# Reshaping a minibinder against an ArsR-type protein

The target is an HTH arsR-type domain-containing protein from Thermoprotei: MSDDIYEALSSLDPVLRHPTRFAIITLLIVSGPQTEGDISKKLRISGGPLSTHIKRLVEAGYVEAKKYPTLRGPRTYIIVTEKGVKAYHEYVSLLERIVDKARRAREKEEKK

The starting binder has 71 residues: DEEEEALEELIKEFKKAMKNKMDSESLIELLALFHENFIELFEESGDIDPEIIEKILEGQLFFIKFLLKKS

Modelled complex:
Amino acid sequence: MSDDIYEALSSLDPVLRHPTRFAIITLLIVSGPQTEGDISKKLRISGGPLSTHIKRLVEAGYVEAKKYPTLRGPRTYIIVTEKGVKAYHEYVSLLERIVDKARRAREKEEKK
Amino acid sequence: DEEEEALEELIKEFKKAMKNKMDSESLIELLALFHENFIELFEESGDIDPEIIEKILEGQLFFIKFLLKKS
């Protein structure tokens, strides 16, 4: 693997790099606000591990937990922040650049 | 090799899911699986075949763009 690809991979956001957290933020961006129960059911993630991953996303400022009144009483929704949306799109852009680097490395190897 | 075969199977499952119009939640689970395979390859080896990286990430990016277009 070329040093350029390795450096790019090492620069991936460690909060978003985790598959579970990547799935959570993708769901929130695609589907809007969700309760922890919604996320747990939709992504089939156990509640304990899920709570830990949501905490990591909150600490990074990528999501926030907000309480809203509902007919069943107050419910806490997990909502992606503007910072989280920006971080997600920047993460995707970096993945695009890594693909380009990997393609260039493959083409260079084929010329040998 | 076994890694390339696993990738091909994941791509087949993704195409099948899109053809069957599976819900967004199931597609996001497949996206997470793609991403996990990518991270495992990166963490396990410093000498990853660029072709494997390209194929995994191209699939993942296509899926991400598909989901974002629906939002």
């Amino acid at each position: 693997m070329s040093d350029d690809i390795y450096e790019a991979l090492s620069s991936l956001d460690p909060v978003l790099r985790h598959p579970t957290r990547f799935a959570i933020i993708t769901l929130l961006i695609v589907s809007g606000p969700q309760t922890e129960g919604d996320i747990s059911k939709k992504l089939r993630i156990s509640g304990g591990p899920l709570s830990t991953h949501i905490k990591r996303l909150v600490e990074a400022g990528y999501v926030e937990a907000k309480k809203y009144p509902t007919l069943r009483g107050p419910r806490t929704y997990i909502i992606v922040t503007e910072k989280g949306v920006k971080a997600y799109h920047e993460y995707v852009s970096l993945l695009e650049r890594i693909v380009d680097k990997a393609r260039r490395a493959r083409e260079k190897e084929e010329k040998k | 090799d076994e890694e390339e075969e696993a990738l091909e199977e994941l791509i087949k499952e993704f195409k099948k899911a899109m053809k069957n119009k599976m819900d967004s939640e199931s597609l996001i689970e497949l996206l997470a699986l793609f991403h996990e395979n990518f991270i495992e390859l990166f963490e396990e080896s410093g000498d990853i075949d660029p072709e494997i990286i390209e194929k995994i990430l191209e699939g993942q990016l296509f899926f991400i763009k598909f989901l974002l277009k629906k939002s």

The binder's second helix lies along the target's Leu9, Arg17, Phe22 and Leu43, while its third follows the target helix running from Tyr88 to Arg106. All structures and binding effects here are model predictions, not experimental findings. Every substitution is in the binder, and each design is compared with its parent, the best design so far.

## Glutamate 36 to arginine

Does Arg36 improve recognition of the target? No, predicted recognition is about the same. Both side chains rest against the target's Pro19 from the second helix, a contact that seems indifferent to charge.

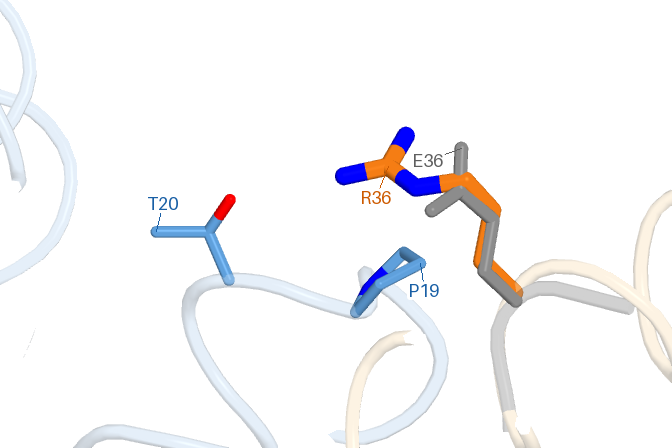
Glutamate 36 to arginine beside Pro19 and Thr20, with the old side chain gray, the new one orange and target residues blue. These views use one predicted model apiece and draw its polar contacts as dashes; only those that persist from model to model count as bonds in the text.

## Isoleucine 64 to aspartate

Is the Asp64 variant an upgrade or a downgrade? A large predicted downgrade. Ile64, on the third helix, nestles against the target's Phe22, Tyr88 and Val92. With aspartate, the binder cannot be placed reliably, probably because burying a charge among these hydrophobic groups is costly.

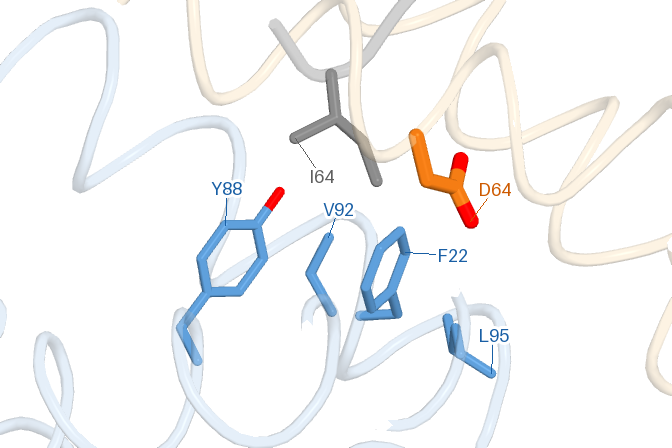
Isoleucine 64 to aspartate near the target's Phe22, Tyr88, Val92 and Leu95.

## Isoleucine 64 to valine

Does Val64 improve complementarity? No, modelled binding worsens, though less than with aspartate, and the binder's position becomes uncertain. Valine is hydrophobic but one carbon smaller, suggesting that this patch needs filling as well.

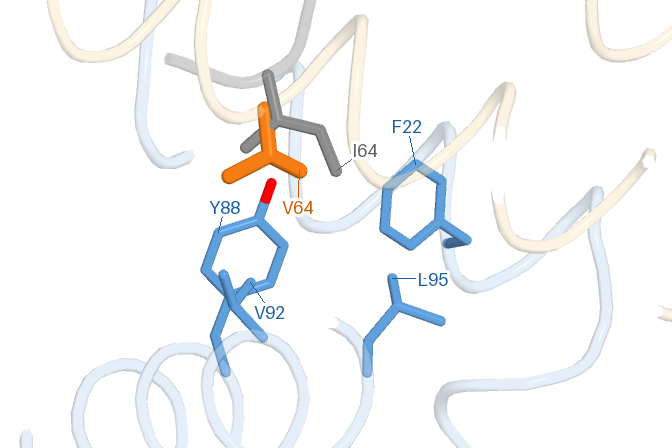
Isoleucine 64 to valine near the target's Phe22, Tyr88, Val92 and Leu95.

## Glutamate 25 to glutamine and isoleucine 64 to threonine

Does this pair gain or lose affinity? It loses predicted affinity, and no dependable complex emerges. Neutral glutamine cannot keep Glu25's salt bridge to the target's Lys42, while threonine is smaller and more polar than isoleucine. Position 64 could explain the loss, but the two effects cannot be separated.

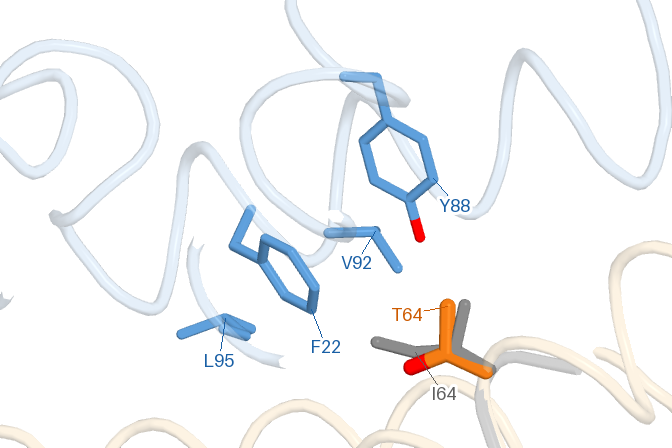
Isoleucine 64 to threonine near the target's Phe22, Tyr88, Val92 and Leu95.

## Glycine 46 to methionine

Does Met46 reduce affinity? No, computed affinity stays about level. This loop glycine only grazes the target's Met1, whereas methionine reaches the target's Tyr6. The added contact brings no evident benefit, and the parent stays.

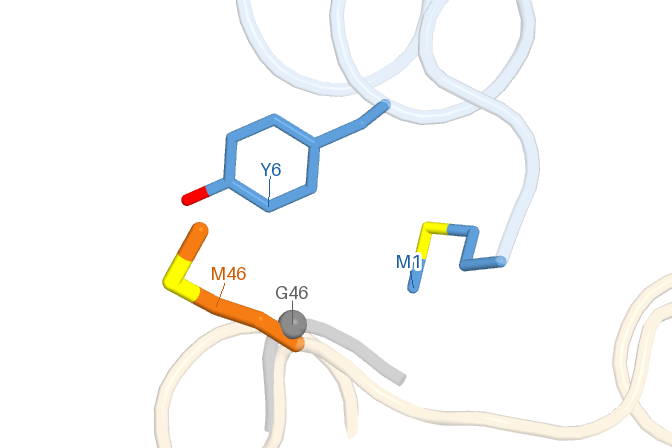
Glycine 46 to methionine beside the target's Met1 and Tyr6.

## Glutamate 29 to aspartate and leucine 61 to aspartate

Are two aspartates predicted to improve on the parent? No, they are a big step backward, leaving the binding mode unresolved. Glu29 lies against the target's Leu43 and forms a salt bridge with its Arg44, while Leu61 meets the target's Leu95 and Glu96. Shortening the first could matter, as could putting an acid beside Glu96.

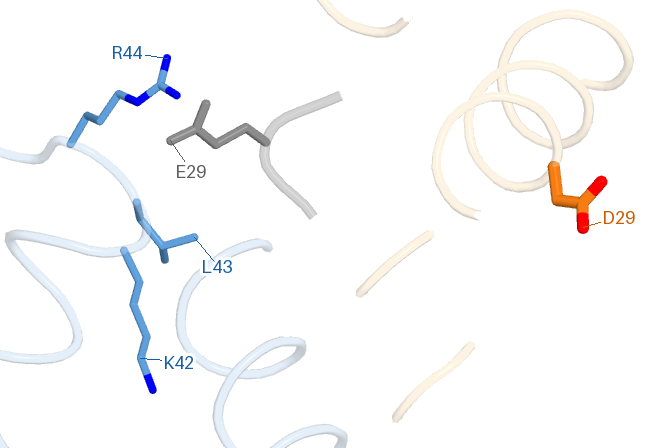
Glutamate 29 to aspartate, overlaid on the parent's pose, near the target's Lys42, Leu43 and Arg44.

## Phenylalanine 38 to methionine

Does Met38 sharpen recognition? No, predicted recognition worsens, and the fit becomes uncertain. Phe38 presses on the target's Leu9 from the second helix. Flexible methionine may be a poor replacement for that broad, rigid ring.

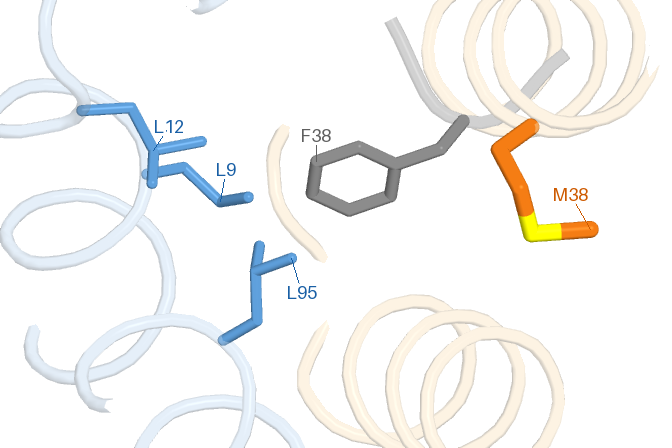
Phenylalanine 38 to methionine, overlaid on the parent's pose, near the target's Leu9, Leu12 and Leu95.

## Isoleucine 48 to aspartate

Is Asp48 an upgrade or a downgrade for binding? A predicted downgrade, with no trustworthy placement. Ile48 sits in the loop before the third helix and touches the target's Met1. Aspartate probably gives up that hydrophobic contact, and the target's nearby Asp3 and Glu7 may repel it.

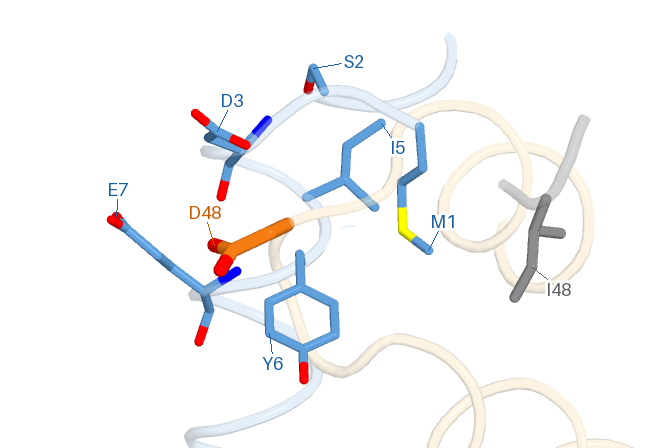
Isoleucine 48 to aspartate, overlaid on the parent's pose, near the target's Met1, Asp3, Tyr6 and Glu7.

## Alanine 32 to arginine

Does Arg32 make the interface more complementary? No, modelled binding is essentially unchanged. Ala32, on the second helix, only brushes the target's Pro19 and Ala23, while arginine lies against both and Thr20. Elsewhere, the binder's His35 and Leu61 pick up the target's Pro19 and Val99, respectively, and its Glu29 loses the target's Leu43. The rearrangement yields no net gain.

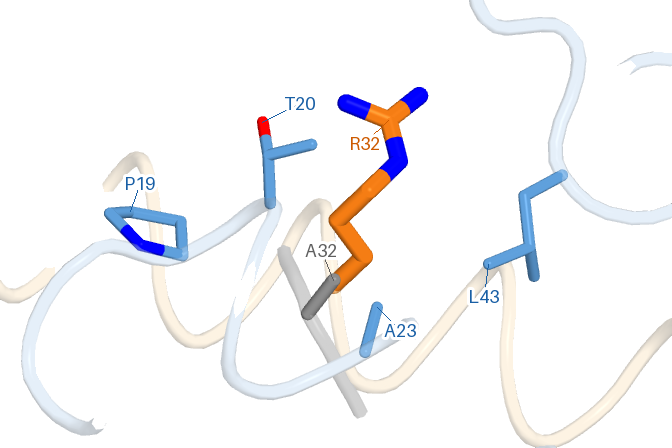
Alanine 32 to arginine among the target's Pro19, Thr20, Ala23 and Leu43.

## Leucine 61 to glutamine

Does the Gln61 variant gain or lose affinity? It is predicted to lose affinity, and its orientation is unclear. Even an uncharged polar group appears to suit the target's Leu95 less well than leucine does, which fits the earlier design containing Asp61.

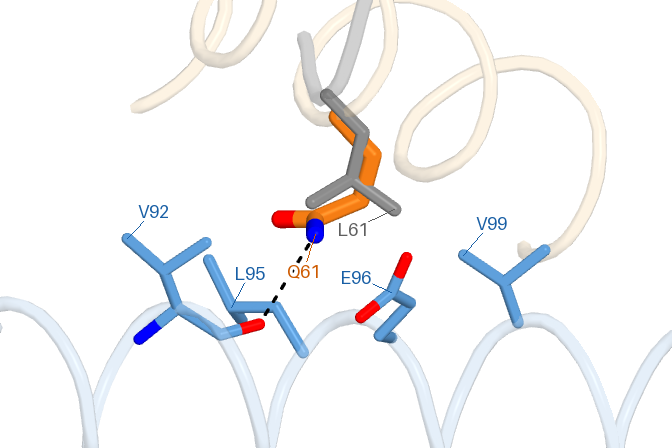
Leucine 61 to glutamine near the target's Val92, Leu95, Glu96 and Val99.

## Glutamate 58 to lysine

Does Lys58 reduce affinity? No, it raises predicted affinity, and this design becomes the parent. Lysine keeps the third helix's contact with the target's Val99 but gives up glutamate's salt bridge to the target's Arg103. The contacts do not explain the gain, though that bridge is evidently dispensable in the model.

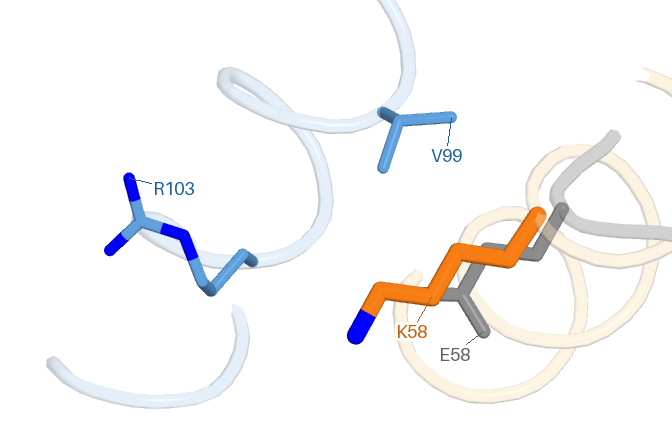
Glutamate 58 to lysine beside the target's Val99 and Arg103.

## Proline 50 to tyrosine and isoleucine 56 to serine

Is this pair predicted to improve on the parent? Yes, it is an improvement, and both substitutions carry forward. Pro50, near the start of the third helix, touches the target's Ala102 and Ala105. Tyrosine trades Ala102 for the target's Met1, Ile5, Arg106 and Glu109, keeps Ala105, and hydrogen bonds to the backbone of its Ser2.

Neither residue at position 56 contacts the target steadily. The tyrosine's wider reach is a plausible explanation, but neither substitution is tested alone.

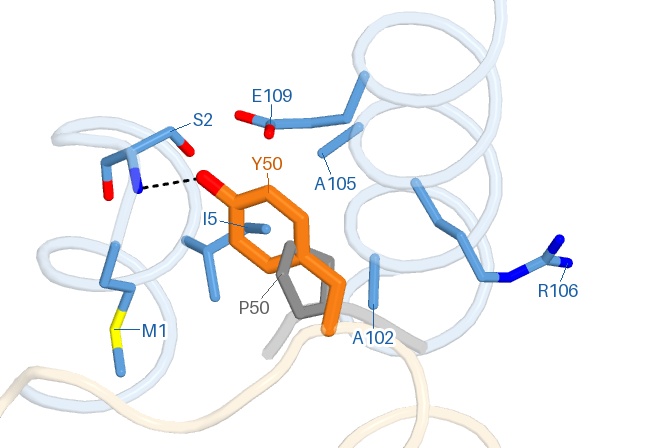
Proline 50 to tyrosine among the target's Met1, Ser2, Ile5, Ala102, Ala105, Arg106 and Glu109.

## Leucine 57 to tyrosine

Does Tyr57 improve recognition? No, predicted recognition falls sharply, and the model finds no convincing arrangement. Leu57 fits against the target's Ile98 and Val99, midway along the third helix. A bulky ring with a polar tip probably overfills this hydrophobic space.

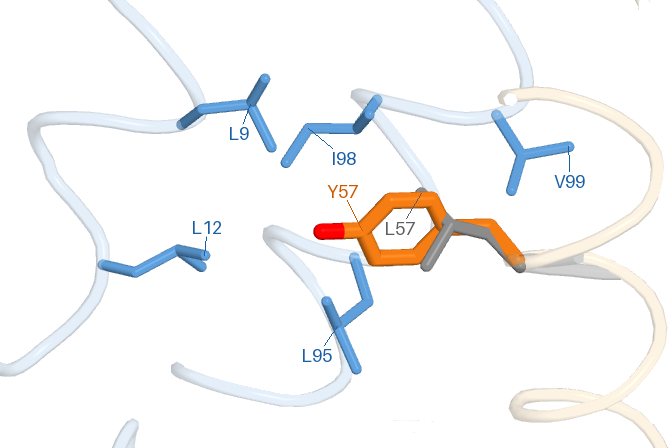
Leucine 57 to tyrosine near the target's Leu9, Leu12, Leu95, Ile98 and Val99.

## Leucine 67 to phenylalanine

Is Phe67 an upgrade or a downgrade? A steep predicted downgrade. Leu67, late in the third helix, skims the target's Thr26 and Val30, and phenylalanine makes firmer contact with Val30. Meanwhile, the binder's Ser71 loses Val30, and its Tyr50 swaps the target's Met1 for Ala102. The ring may nudge the helix out of place, although these small shifts hardly explain so large a loss.

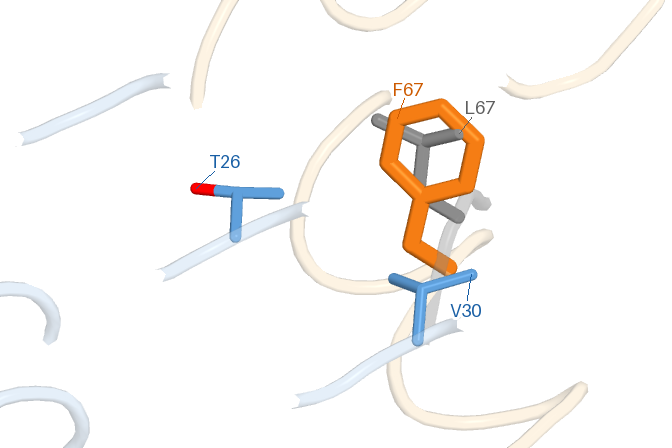
Leucine 67 to phenylalanine beside the target's Thr26 and Val30.

## Glutamate 43 to aspartate and leucine 67 to tryptophan

Does this pair improve complementarity? No, modelled binding is much worse, with no well-defined complex. Aspartate may be too short to keep Glu43's salt bridge with the target's Arg17, and tryptophan adds still more bulk at position 67. Crowding would fit the phenylalanine result, but either substitution could contribute.

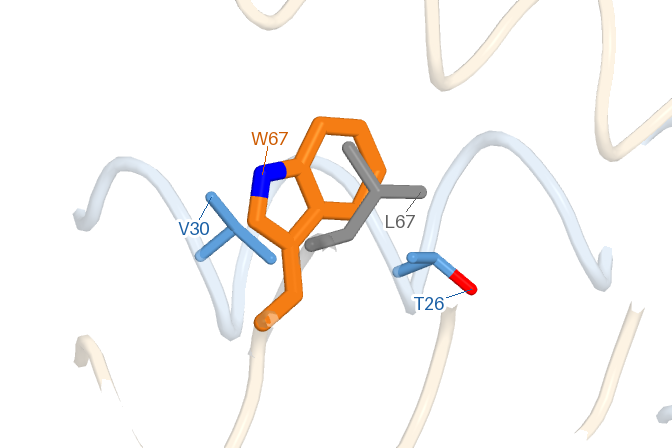
Leucine 67 to tryptophan beside the target's Thr26 and Val30.

## Glutamate 29 to arginine

Does the Arg29 variant gain or lose affinity? It gains predicted affinity and replaces the parent. Arginine still lies against the target's Leu43 and Arg44 and adds a hydrogen bond to its Lys42 backbone. That bond may outweigh exchanging the Arg44 salt bridge for a close like charge.

Elsewhere, the binder's Tyr50 regains the target's Ala102, its Glu25 loses the salt bridge to the target's Lys42, and its Phe42 leaves the target's Met1.

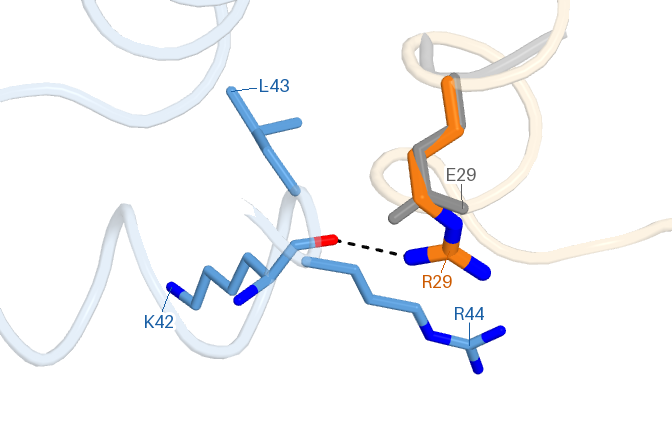
Glutamate 29 to arginine beside the target's Lys42, Leu43 and Arg44.

## The final design

The best design overall carries Arg29, Tyr50, Ser56 and Lys58. It is predicted to bind far better than the starting binder, with a confidently modelled interface.

Its sequence is: DEEEEALEELIKEFKKAMKNKMDSESLIRLLALFHENFIELFEESGDIDYEIIEKSLKGQLFFIKFLLKKS

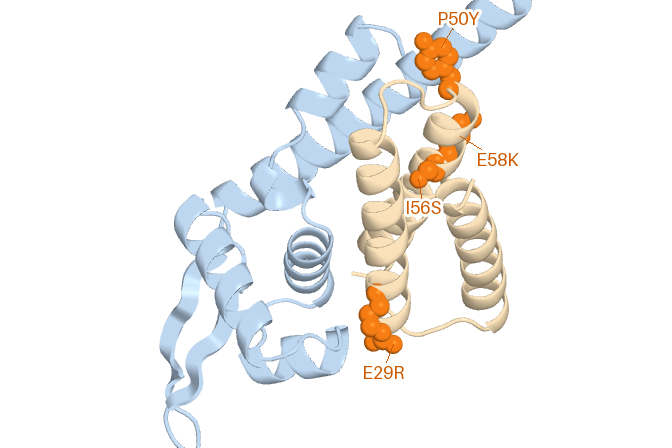
The final complex, with the target pale blue, the binder pale orange and the substituted side chains as orange spheres.

## What this target wants

The predictions favor a closely fitted hydrophobic core. On the binder, that means isoleucine at 64 against the target's Phe22, Tyr88 and Val92, leucines at 57 and 61 along its Leu95 to Val99 stretch, phenylalanine at 38 against its Leu9, and isoleucine at 48 against its Met1. The binder's Ile28 and His35 also touch several target residues throughout, but go untested.

Around that core, the predictions favor arginine at binder position 29, lysine at 58, and tyrosine at 50 together with serine at 56. Positions 32, 36 and 46 tolerate the larger residues tried, without benefit, so neither an extra contact nor a salt bridge guarantees stronger predicted binding.

The substitutions to avoid, according to the models, are polar or acidic residues at binder positions 48, 61 and 64, a smaller side chain at 64, methionine at 38, and aromatic rings at 57 and 67.